# Nanobody replacements against a Lactobacillaceae AP2-like integrase domain

The starting design was a 125-residue nanobody, with its CDR2 and CDR3 loops lying across a helix, a loop and a strand of the target, an AP2-like integrase N-terminal domain-containing protein from Lactobacillaceae. All structures and binding outcomes here came from computational prediction, not from experiment.

Target sequence: MLFFGNHGDYEVTCKFLDKKGQRIAKKRICHNVSKKEARDGMMNYITNQFSESIDIAHPIKVVAKPTTSR

Starting nanobody: QVQLQESGGGLVQAGGSLRLSCAASGRTSSTLSIGWFRQAPGKEREFVATIFLSGGGTYYTDSVKGRFTISRDNAKNTVYLQMNSLKPDDTAVYYCAARTTFVGALADPESYQYWGQGTQVTVSS

Predicted starting complex, target first:
Amino acid sequence: MLFFGNHGDYEVTCKFLDKKGQRIAKKRICHNVSKKEARDGMMNYITNQFSESIDIAHPIKVVAKPTTSR
Amino acid sequence: QVQLQESGGGLVQAGGSLRLSCAASGRTSSTLSIGWFRQAPGKEREFVATIFLSGGGTYYTDSVKGRFTISRDNAKNTVYLQMNSLKPDDTAVYYCAARTTFVGALADPESYQYWGQGTQVTVSS
């Protein structure tokens, strides 16, 4: 059983530490995607925008929640 | 339930190149990233590089930036580490590891749930 038809809207939050010691939180709304696609899309966004800024020795956390927001 | 197999290690002269492969099998659909760690005799296991399997992001420890390139071939479920301009300090057992959670530090071995058995890289002067 595959669940490729479970598309919806997700609010995705990513929290990380930058190399200057600042706590960064980014939030995006992802439309018409699976939960996996929403989390993968967030990591792609974070990598493209912040890859050299991320302190890779500190935890990264990505959470996706269903939402009806635009 | 992820099995990882490294290959491509060996003996190489300083300044040379080597490509390591990490073939993933089993239930790989939950794998978020595959990384490389290395351990020299008498030292702790250290982070080298990691790549996210969706989205294409890559991360490196500072000492290998510009010399090593991590890449993936999704059709083969394989991750590569291209190692150029090798130095004797790069001598170590290289391990690939799979991360299946969205929590934890990218450079922390404890963030990785599945590990290969390692491949020896020896760089002579």
């Amino acid at each position: 059983m595959l669940f490729f038809g479970n598309h919806g809207d997700y609010e995705v939050t990513c929290k990380f530490l930058d190399k200057k010691g600042q706590r960064i939180a980014k939030k995006r709304i992802c439309h018409n995607v699976s939960k996996k696609e929403a989390r993968d899309g967030m990591m792609n966004y974070i990598t493209n925008q912040f890859s050299e800024s991320i302190d890779i020795a500190h935890p990264i956390k990505v959470v996706a929640k269903p939402t009806t927001s635009r | 339930q992820v099995q990882l197999q490294e290959s491509g290690g060996g003996l190489v002269q300083a300044g040379g190149s080597l490509r390591l492969s990490c073939a993933a099998s089993g239930r790989t659909s939950s794998t978020l990233s595959i990384g490389w760690f290395r351990q020299a005799p008498g030292k702790e296991r250290e982070f080298v590089a990691t790549i996210f399997l969706s989205g294409g992001g890559t991360y490196y420890t500072d000492s290998v930036k510009g010399r090593f390139t991590i890449s993936r071939d999704n059709a083969k479920n394989t991750v590569y580490l291209q190692m150029n301009s090798l130095k004797p300090d790069d001598t170590a057992v290289y391990y690939c590891a799979a991360r299946t959670t969205f929590v934890g530090a990218l450079a922390d071995p404890e963030s990785y749930q599945y590990w290969g058995q390692g491949t020896q890289v020896t760089v002579s002067s």

Both chains are numbered sequentially, without an antibody numbering scheme. The binder's CDR3, from F102 to A107, ran along target residues I56 to V62, held by backbone hydrogen bonds and hydrophobic contacts. In CDR2, F52 and S54 rested on target helix residues M43 and D40, while Y59 spanned target T47, S51, I54 and I56. Framework F47 also met target I56, and framework K65 lay near the like-charged target K19.

Each trial altered the template, meaning the best design up to that point. All replacements were in the binder.

## Trial 1: F102E and A105L

In CDR3, F102 lay against target R39, M43 and V62, with a backbone hydrogen bond to V62, and A105 met target A57 and H58. Carrying F102E and A105L, the complex was predicted to be less stable than the template, which was kept.

The variant could not be placed reliably on the target. A carboxylate may have been a poor substitute for a ring beside methionine and valine, or leucine may have crowded the target loop.

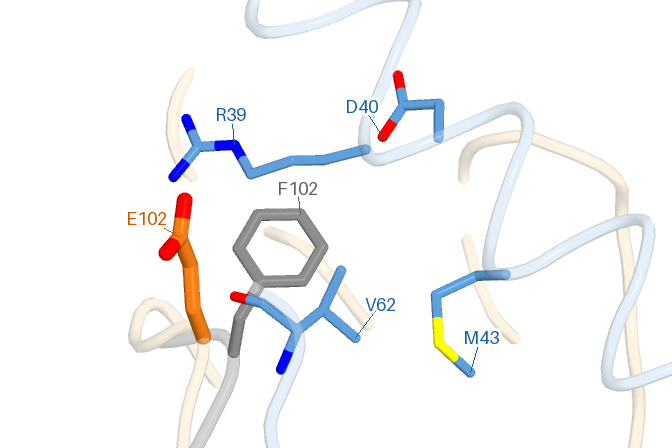
F102E near target R39, D40, M43 and V62, with the variant laid onto the earlier pose (old side chain gray, new one orange, target residues blue). Here and below, any dashes link polar atoms that lie close in one sampled model; the text counts only contacts that most of the models share.

## Trial 2: F102L and L106F

This pair exchanged F102, with its contacts to target R39, M43 and V62, and L106, which nestled against target I56 and I60 and shared a backbone hydrogen bond with I56. Predicted binding was impaired, and both replacements were dropped.

No dependable binding arrangement emerged. Both positions remained hydrophobic, suggesting that shape mattered at one or both.

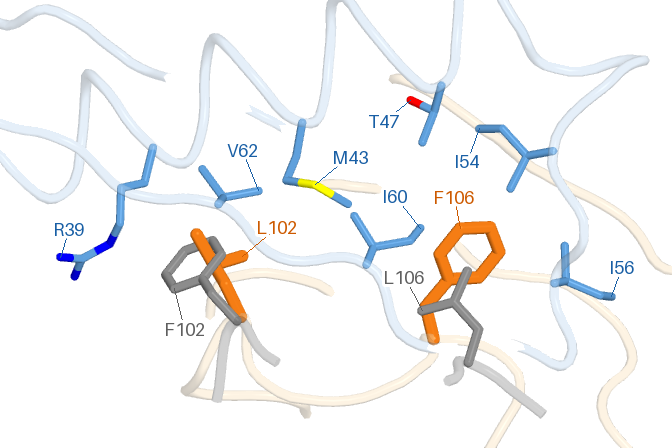
F102L and L106F with target R39, M43, T47, I54, I56, I60 and V62.

## Trial 3: G55S and T100V

G55 in CDR2 only grazed target N44, and T100 in CDR3 had no lasting target contact. The variant with G55S and T100V was predicted to enhance affinity and became the template.

S55 formed a hydrogen bond with target T47, and neighboring S54 gained one with target N44, while V100 remained out of steady contact. A hydroxyl facing the polar side of the helix offered a plausible explanation, although a contribution from valine could not be excluded.

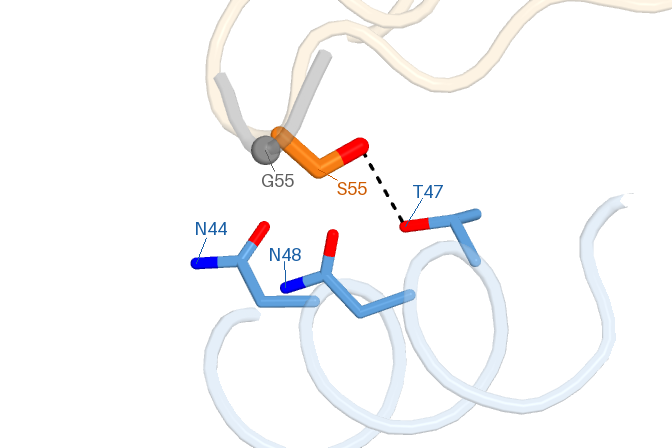
G55S beside target N44, T47 and N48, with the old binder laid onto the new pose.

## Trial 4: S55E and G104K

S55E replaced the serine bonded to target T47, and G104K replaced a glycine whose backbone paired with that of target I60. Predicted affinity was severely compromised, so the template stayed.

The binding geometry was left uncertain. Glutamate brought charge to a neutral polar patch, and lysine added a long side chain where the backbones approached closely. Either could have been responsible.

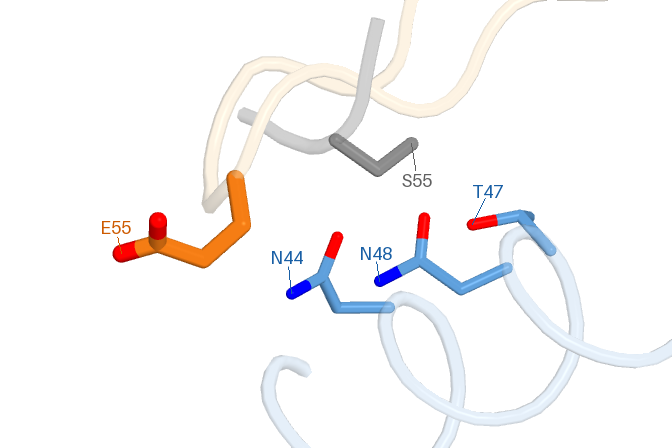
S55E with target N44, T47 and N48.

## Trial 5: S55V and A105V

Valine replaced both S55, the hydrogen-bond partner of target T47, and A105, which sat against target A57 and H58. The pair was expected to weaken the complex greatly and was discarded.

No trustworthy placement was found. Valine could not reproduce serine's side-chain hydrogen bond, and its branching may also have fitted poorly at position 105.

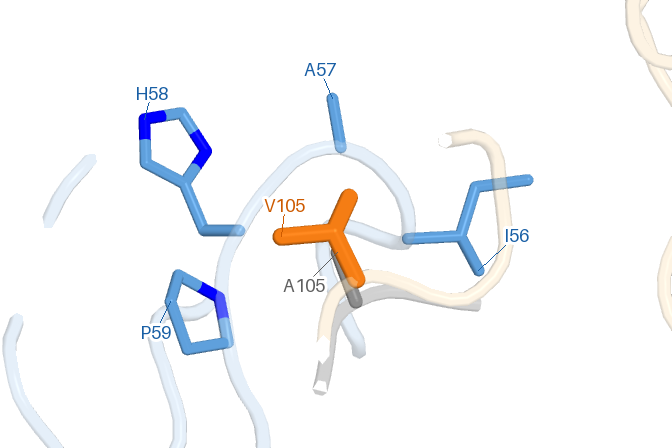
A105V next to target I56, A57, H58 and P59.

## Trial 6: S54T and L106N

S54T altered the serine bonded to target N44, while L106N replaced the leucine lying against target I56 and I60. The prediction flagged this variant as probably looser than the template, and it was set aside.

Its position on the target was unresolved. A polar amide beside two isoleucines seemed the likelier problem, since threonine retained a hydroxyl, but the effects were not separated.

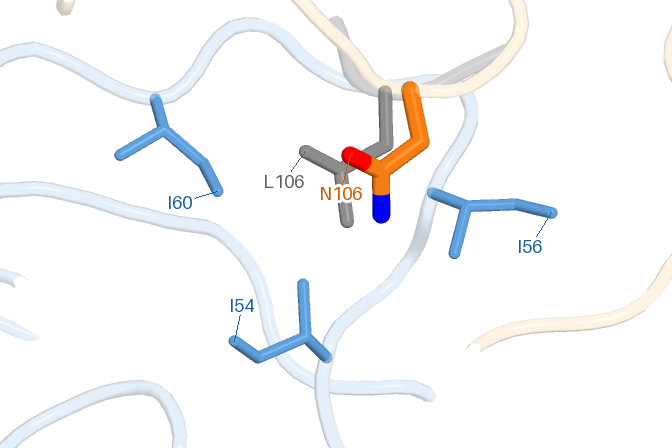
L106N near target I54, I56 and I60, with the variant laid onto the earlier pose.

## Trial 7: T58N and G104Y

T58 in CDR2 brushed target S51, and G104 made its backbone hydrogen bond with target I60. With T58N and G104Y, the modelled complex appeared less stable, and the template was retained.

The variant had no well-defined docking position. Given how little T58 touched, a bulky ring disturbing the backbone pairing was the more plausible cause.

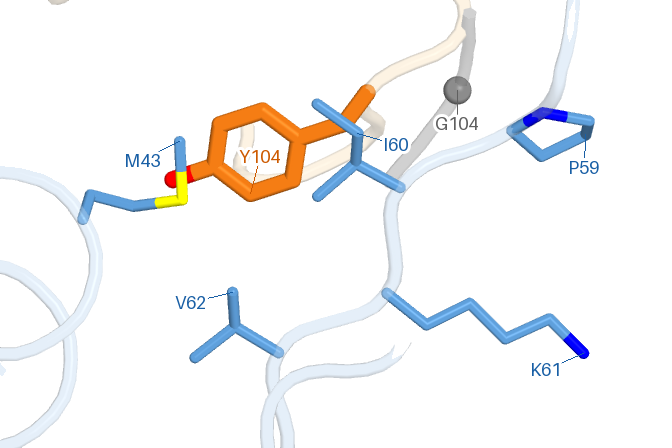
G104Y among target M43, P59, I60, K61 and V62, with the variant laid onto the earlier pose.

## Trial 8: S55D and A105Y

S55D replaced the hydroxyl bonded to target T47, and A105Y enlarged the residue touching target A57 and H58. Computed binding was heavily impaired, and neither replacement was kept.

No convincing arrangement of the chains was obtained. The charge at 55, the bulk at 105 or both might have disrupted the interface.

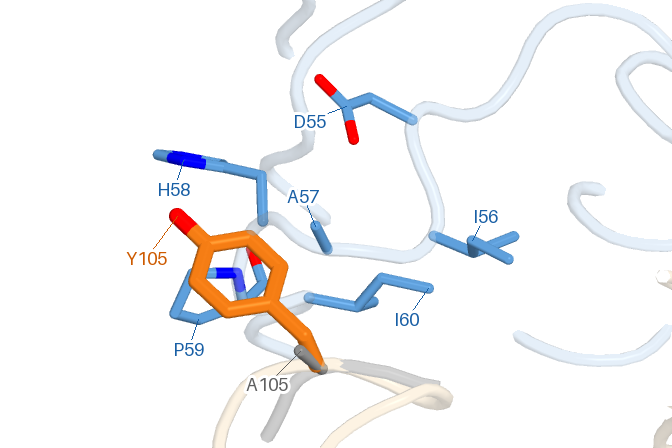
A105Y beside target D55 through I60, with the variant laid onto the earlier pose.

## Trial 9: G104Y

G104Y was made alone, at the glycine paired with the backbone of target I60. It was predicted to lower affinity, leaving the template in place.

Placement was again unreliable. Tyrosine alone was therefore enough to account for a loss like that in trial 7. Together with the lysine variant, this suggested that position 104 had little room for a large side chain or needed glycine's conformational freedom.

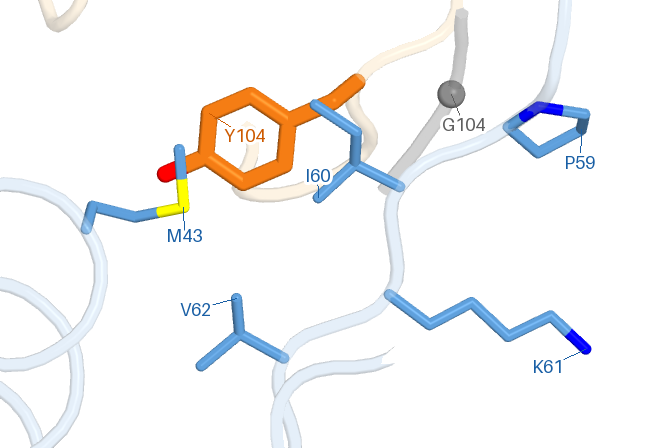
G104Y with target M43, P59, I60, K61 and V62, the variant laid onto the earlier pose.

## Trial 10: V103M and A105E

V103 made only glancing contact with target I60 and K61, while A105 rested on target A57 and H58. For V103M with A105E, predicted affinity fell sharply, and the template stood.

The new contacts could not be assigned with confidence. Every enlargement of A105 had accompanied a loss, consistent with a tight space, but each had come with another replacement.

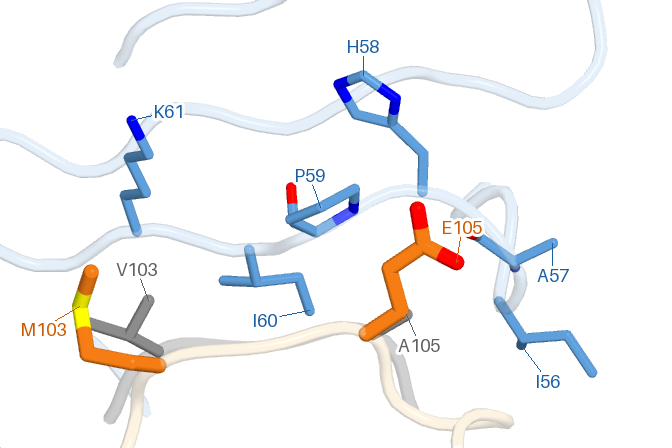
A105E and V103M along target I56 through K61, with the variant laid onto the earlier pose.

## Trial 11: S55D

Aspartate alone replaced S55, the hydrogen-bond partner of target T47. S55D was expected to weaken the complex greatly and was not adopted.

No reliable bound structure resulted. The large loss in trial 8 thus did not require A105Y. Aspartate, like glutamate and valine, normally lacks a side-chain hydrogen-bond donor, which this site may have needed. Its charge could also have been costly to bury.

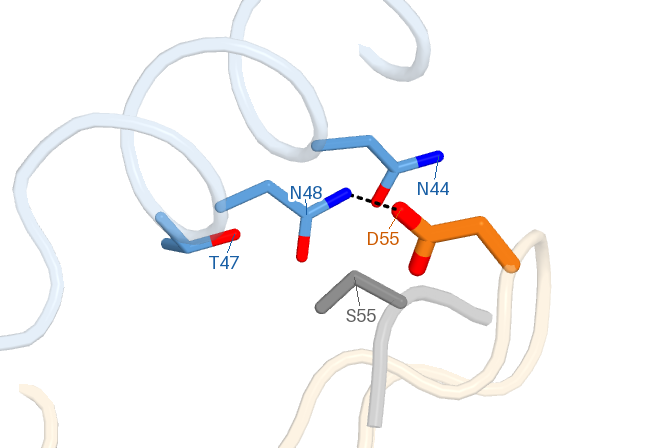
S55D facing target N44, T47 and N48.

## Trial 12: F102I and A107I

In the template, F102 contacted target R39, D40, M43 and V62, and A107 met target I56 through close contact and a backbone hydrogen bond. F102I with A107I was predicted to be looser, so both were dropped.

How the variant sat remained unclear. Isoleucine may have covered less of the target than the ring at 102, or crowded the backbone bond at 107.

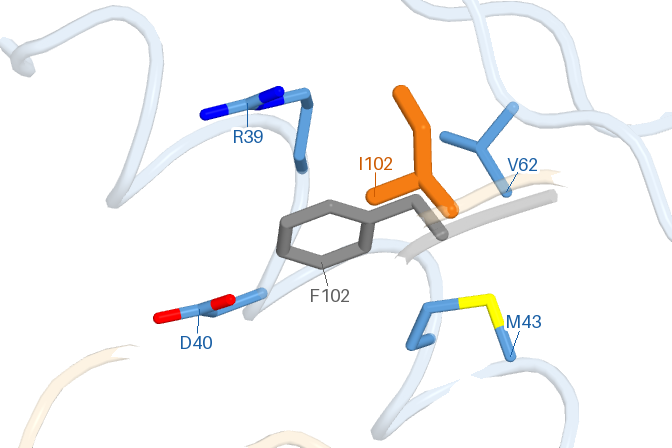
F102I with target R39, D40, M43 and V62.

## Trial 13: F102W and G104K

F102W enlarged the ring lying against target R39, D40, M43 and V62, and G104K added a side chain at the backbone link to target I60. Carrying both, the complex was predicted to be far less stable, and the template was unchanged.

No credible placement emerged. G104K had also been present in the large loss of trial 4, so tryptophan could not be judged separately.

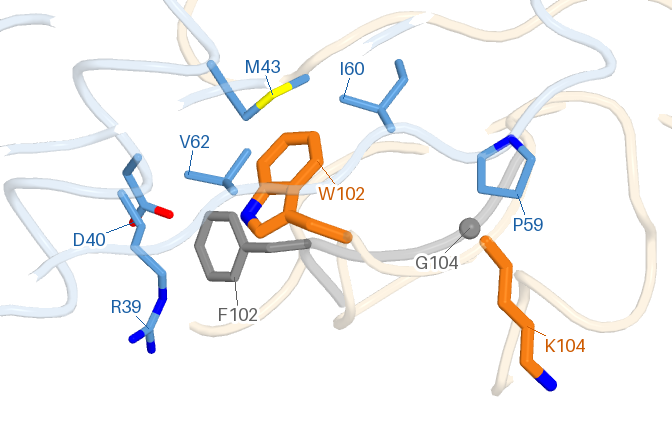
F102W and G104K with target R39, D40, M43, P59, I60 and V62.

## Trial 14: R99L

R99L replaced an arginine near the start of CDR3 that had no persistent target contact. Predicted binding was greatly improved, and this variant became the template.

L99 made no steady contact either, but the interface shifted. Binder L32 in CDR1 came against target D40, and S55 settled against target T47 and N48. Binder S54 lost its hydrogen bond to target N44, and F102 no longer nestled against target R39. Direct contacts did not explain the gain. Leucine may have supported the binding loops better than the long, charged arginine.

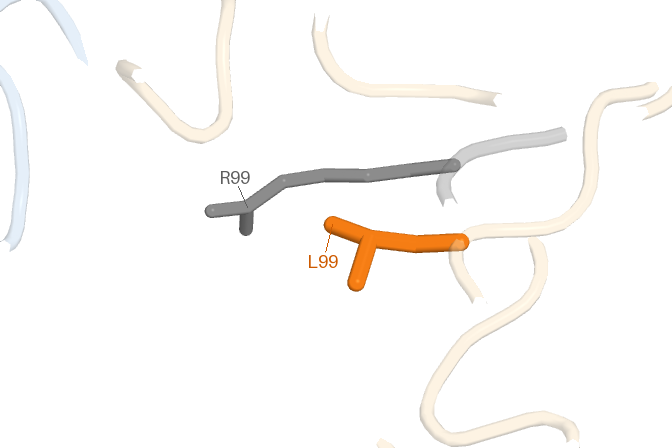
R99L, with no target residue close enough to be drawn.

## Trial 15: V103G

V103G removed a CDR3 side chain that by then had no consistent target contact. The variant was predicted to preserve affinity at about the same level, and the template kept its valine.

G103 skimmed target I60, and binder F102 gained contact with target V62. The valine side chain apparently contributed little.

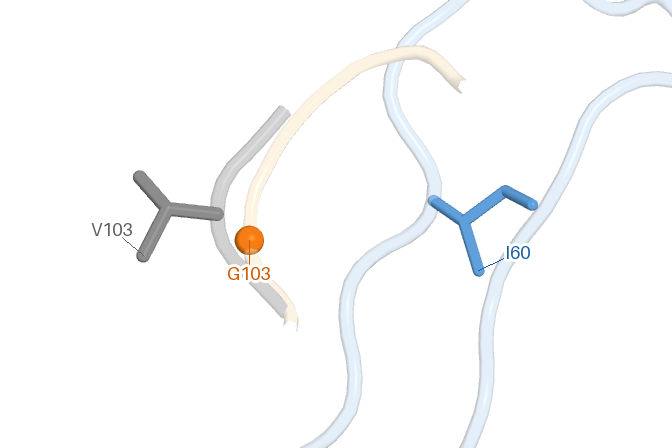
V103G beside target I60.

## Trial 16: V100E and F102Q

In this template, the backbones of V100 and F102 formed hydrogen bonds with target K36 and R39 respectively, and the F102 ring lay on target M43. With V100E and F102Q, predicted affinity was severely compromised, and the pair was rejected.

E100 had no steady target contact, and Q102 made only a backbone hydrogen bond with target V62. Binder V103 gained contact with target K61, but binder L32 and S55 lost their snug fits against target D40 and T47. The loops seemed to have loosened from the helix, perhaps through loss of the ring, the added charge or both.

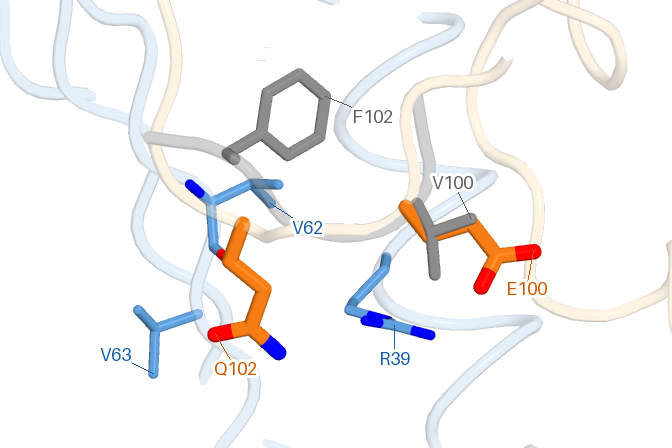
F102Q and V100E with target R39, V62 and V63, the old binder laid onto the new pose.

## Trial 17: S55N and G57I

In CDR2, S55 lay against target N44, T47 and N48 and was hydrogen-bonded to T47, while G57 just reached target T47 and S51. S55N with G57I was expected to strengthen the complex, and the variant became the template.

N55 kept the bond to target T47 and added one to the backbone of target N44, while I57 rested against target T47 and N48. Binder L32 gained contact with target M43, and binder Y59 gave up contact with target I54 but bonded to the backbone of target S51. Unlike the similarly sized aspartate, asparagine is neutral and can donate hydrogen bonds, which probably suited this site. Isoleucine may have filled the space left by glycine, though neither replacement was tested alone.

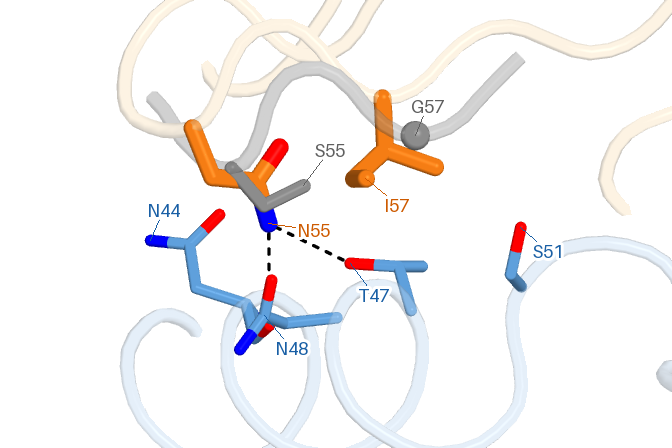
S55N and G57I against target N44, T47, N48 and S51.

## The final design and what the target favored

The best design overall came from trial 17 and differed from the start by G55N, G57I, R99L and T100V. It had a confidently modelled interface and was predicted to bind far better than the starting nanobody.

Final sequence: QVQLQESGGGLVQAGGSLRLSCAASGRTSSTLSIGWFRQAPGKEREFVATIFLSNGITYYTDSVKGRFTISRDNAKNTVYLQMNSLKPDDTAVYYCAALVTFVGALADPESYQYWGQGTQVTVSS

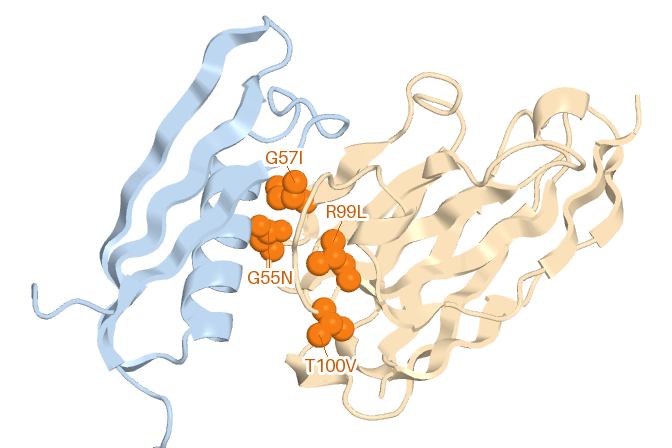
The whole final complex, with the target pale blue, the binder pale orange and the side chains that differ from the start as orange spheres.

Along the target's loop and strand, the predictions favored an intact run of CDR3 backbone bonds, from binder G104 to target I60 and from binder L106 and A107 to target I56. Glycine was preferred at 104, whereas the side chain at 103 appeared dispensable. Small alanines at 105 and 107, leucine at 106 and phenylalanine at 102, against target M43 and I60, were also favored, though only on evidence from paired replacements.

On the target helix, the predictions favored a neutral hydrogen-bond donor at binder 55 for target N44 and T47, alongside hydrophobic or aromatic cover from binder L32, F52, I57 and Y59. Behind the interface, leucine at 99 was strongly preferred to arginine. The features to avoid, on these predictions, were an acidic side chain at 55, bulk at 104 and, less certainly, polar or charged residues in place of the hydrophobic contacts at 102 and 106.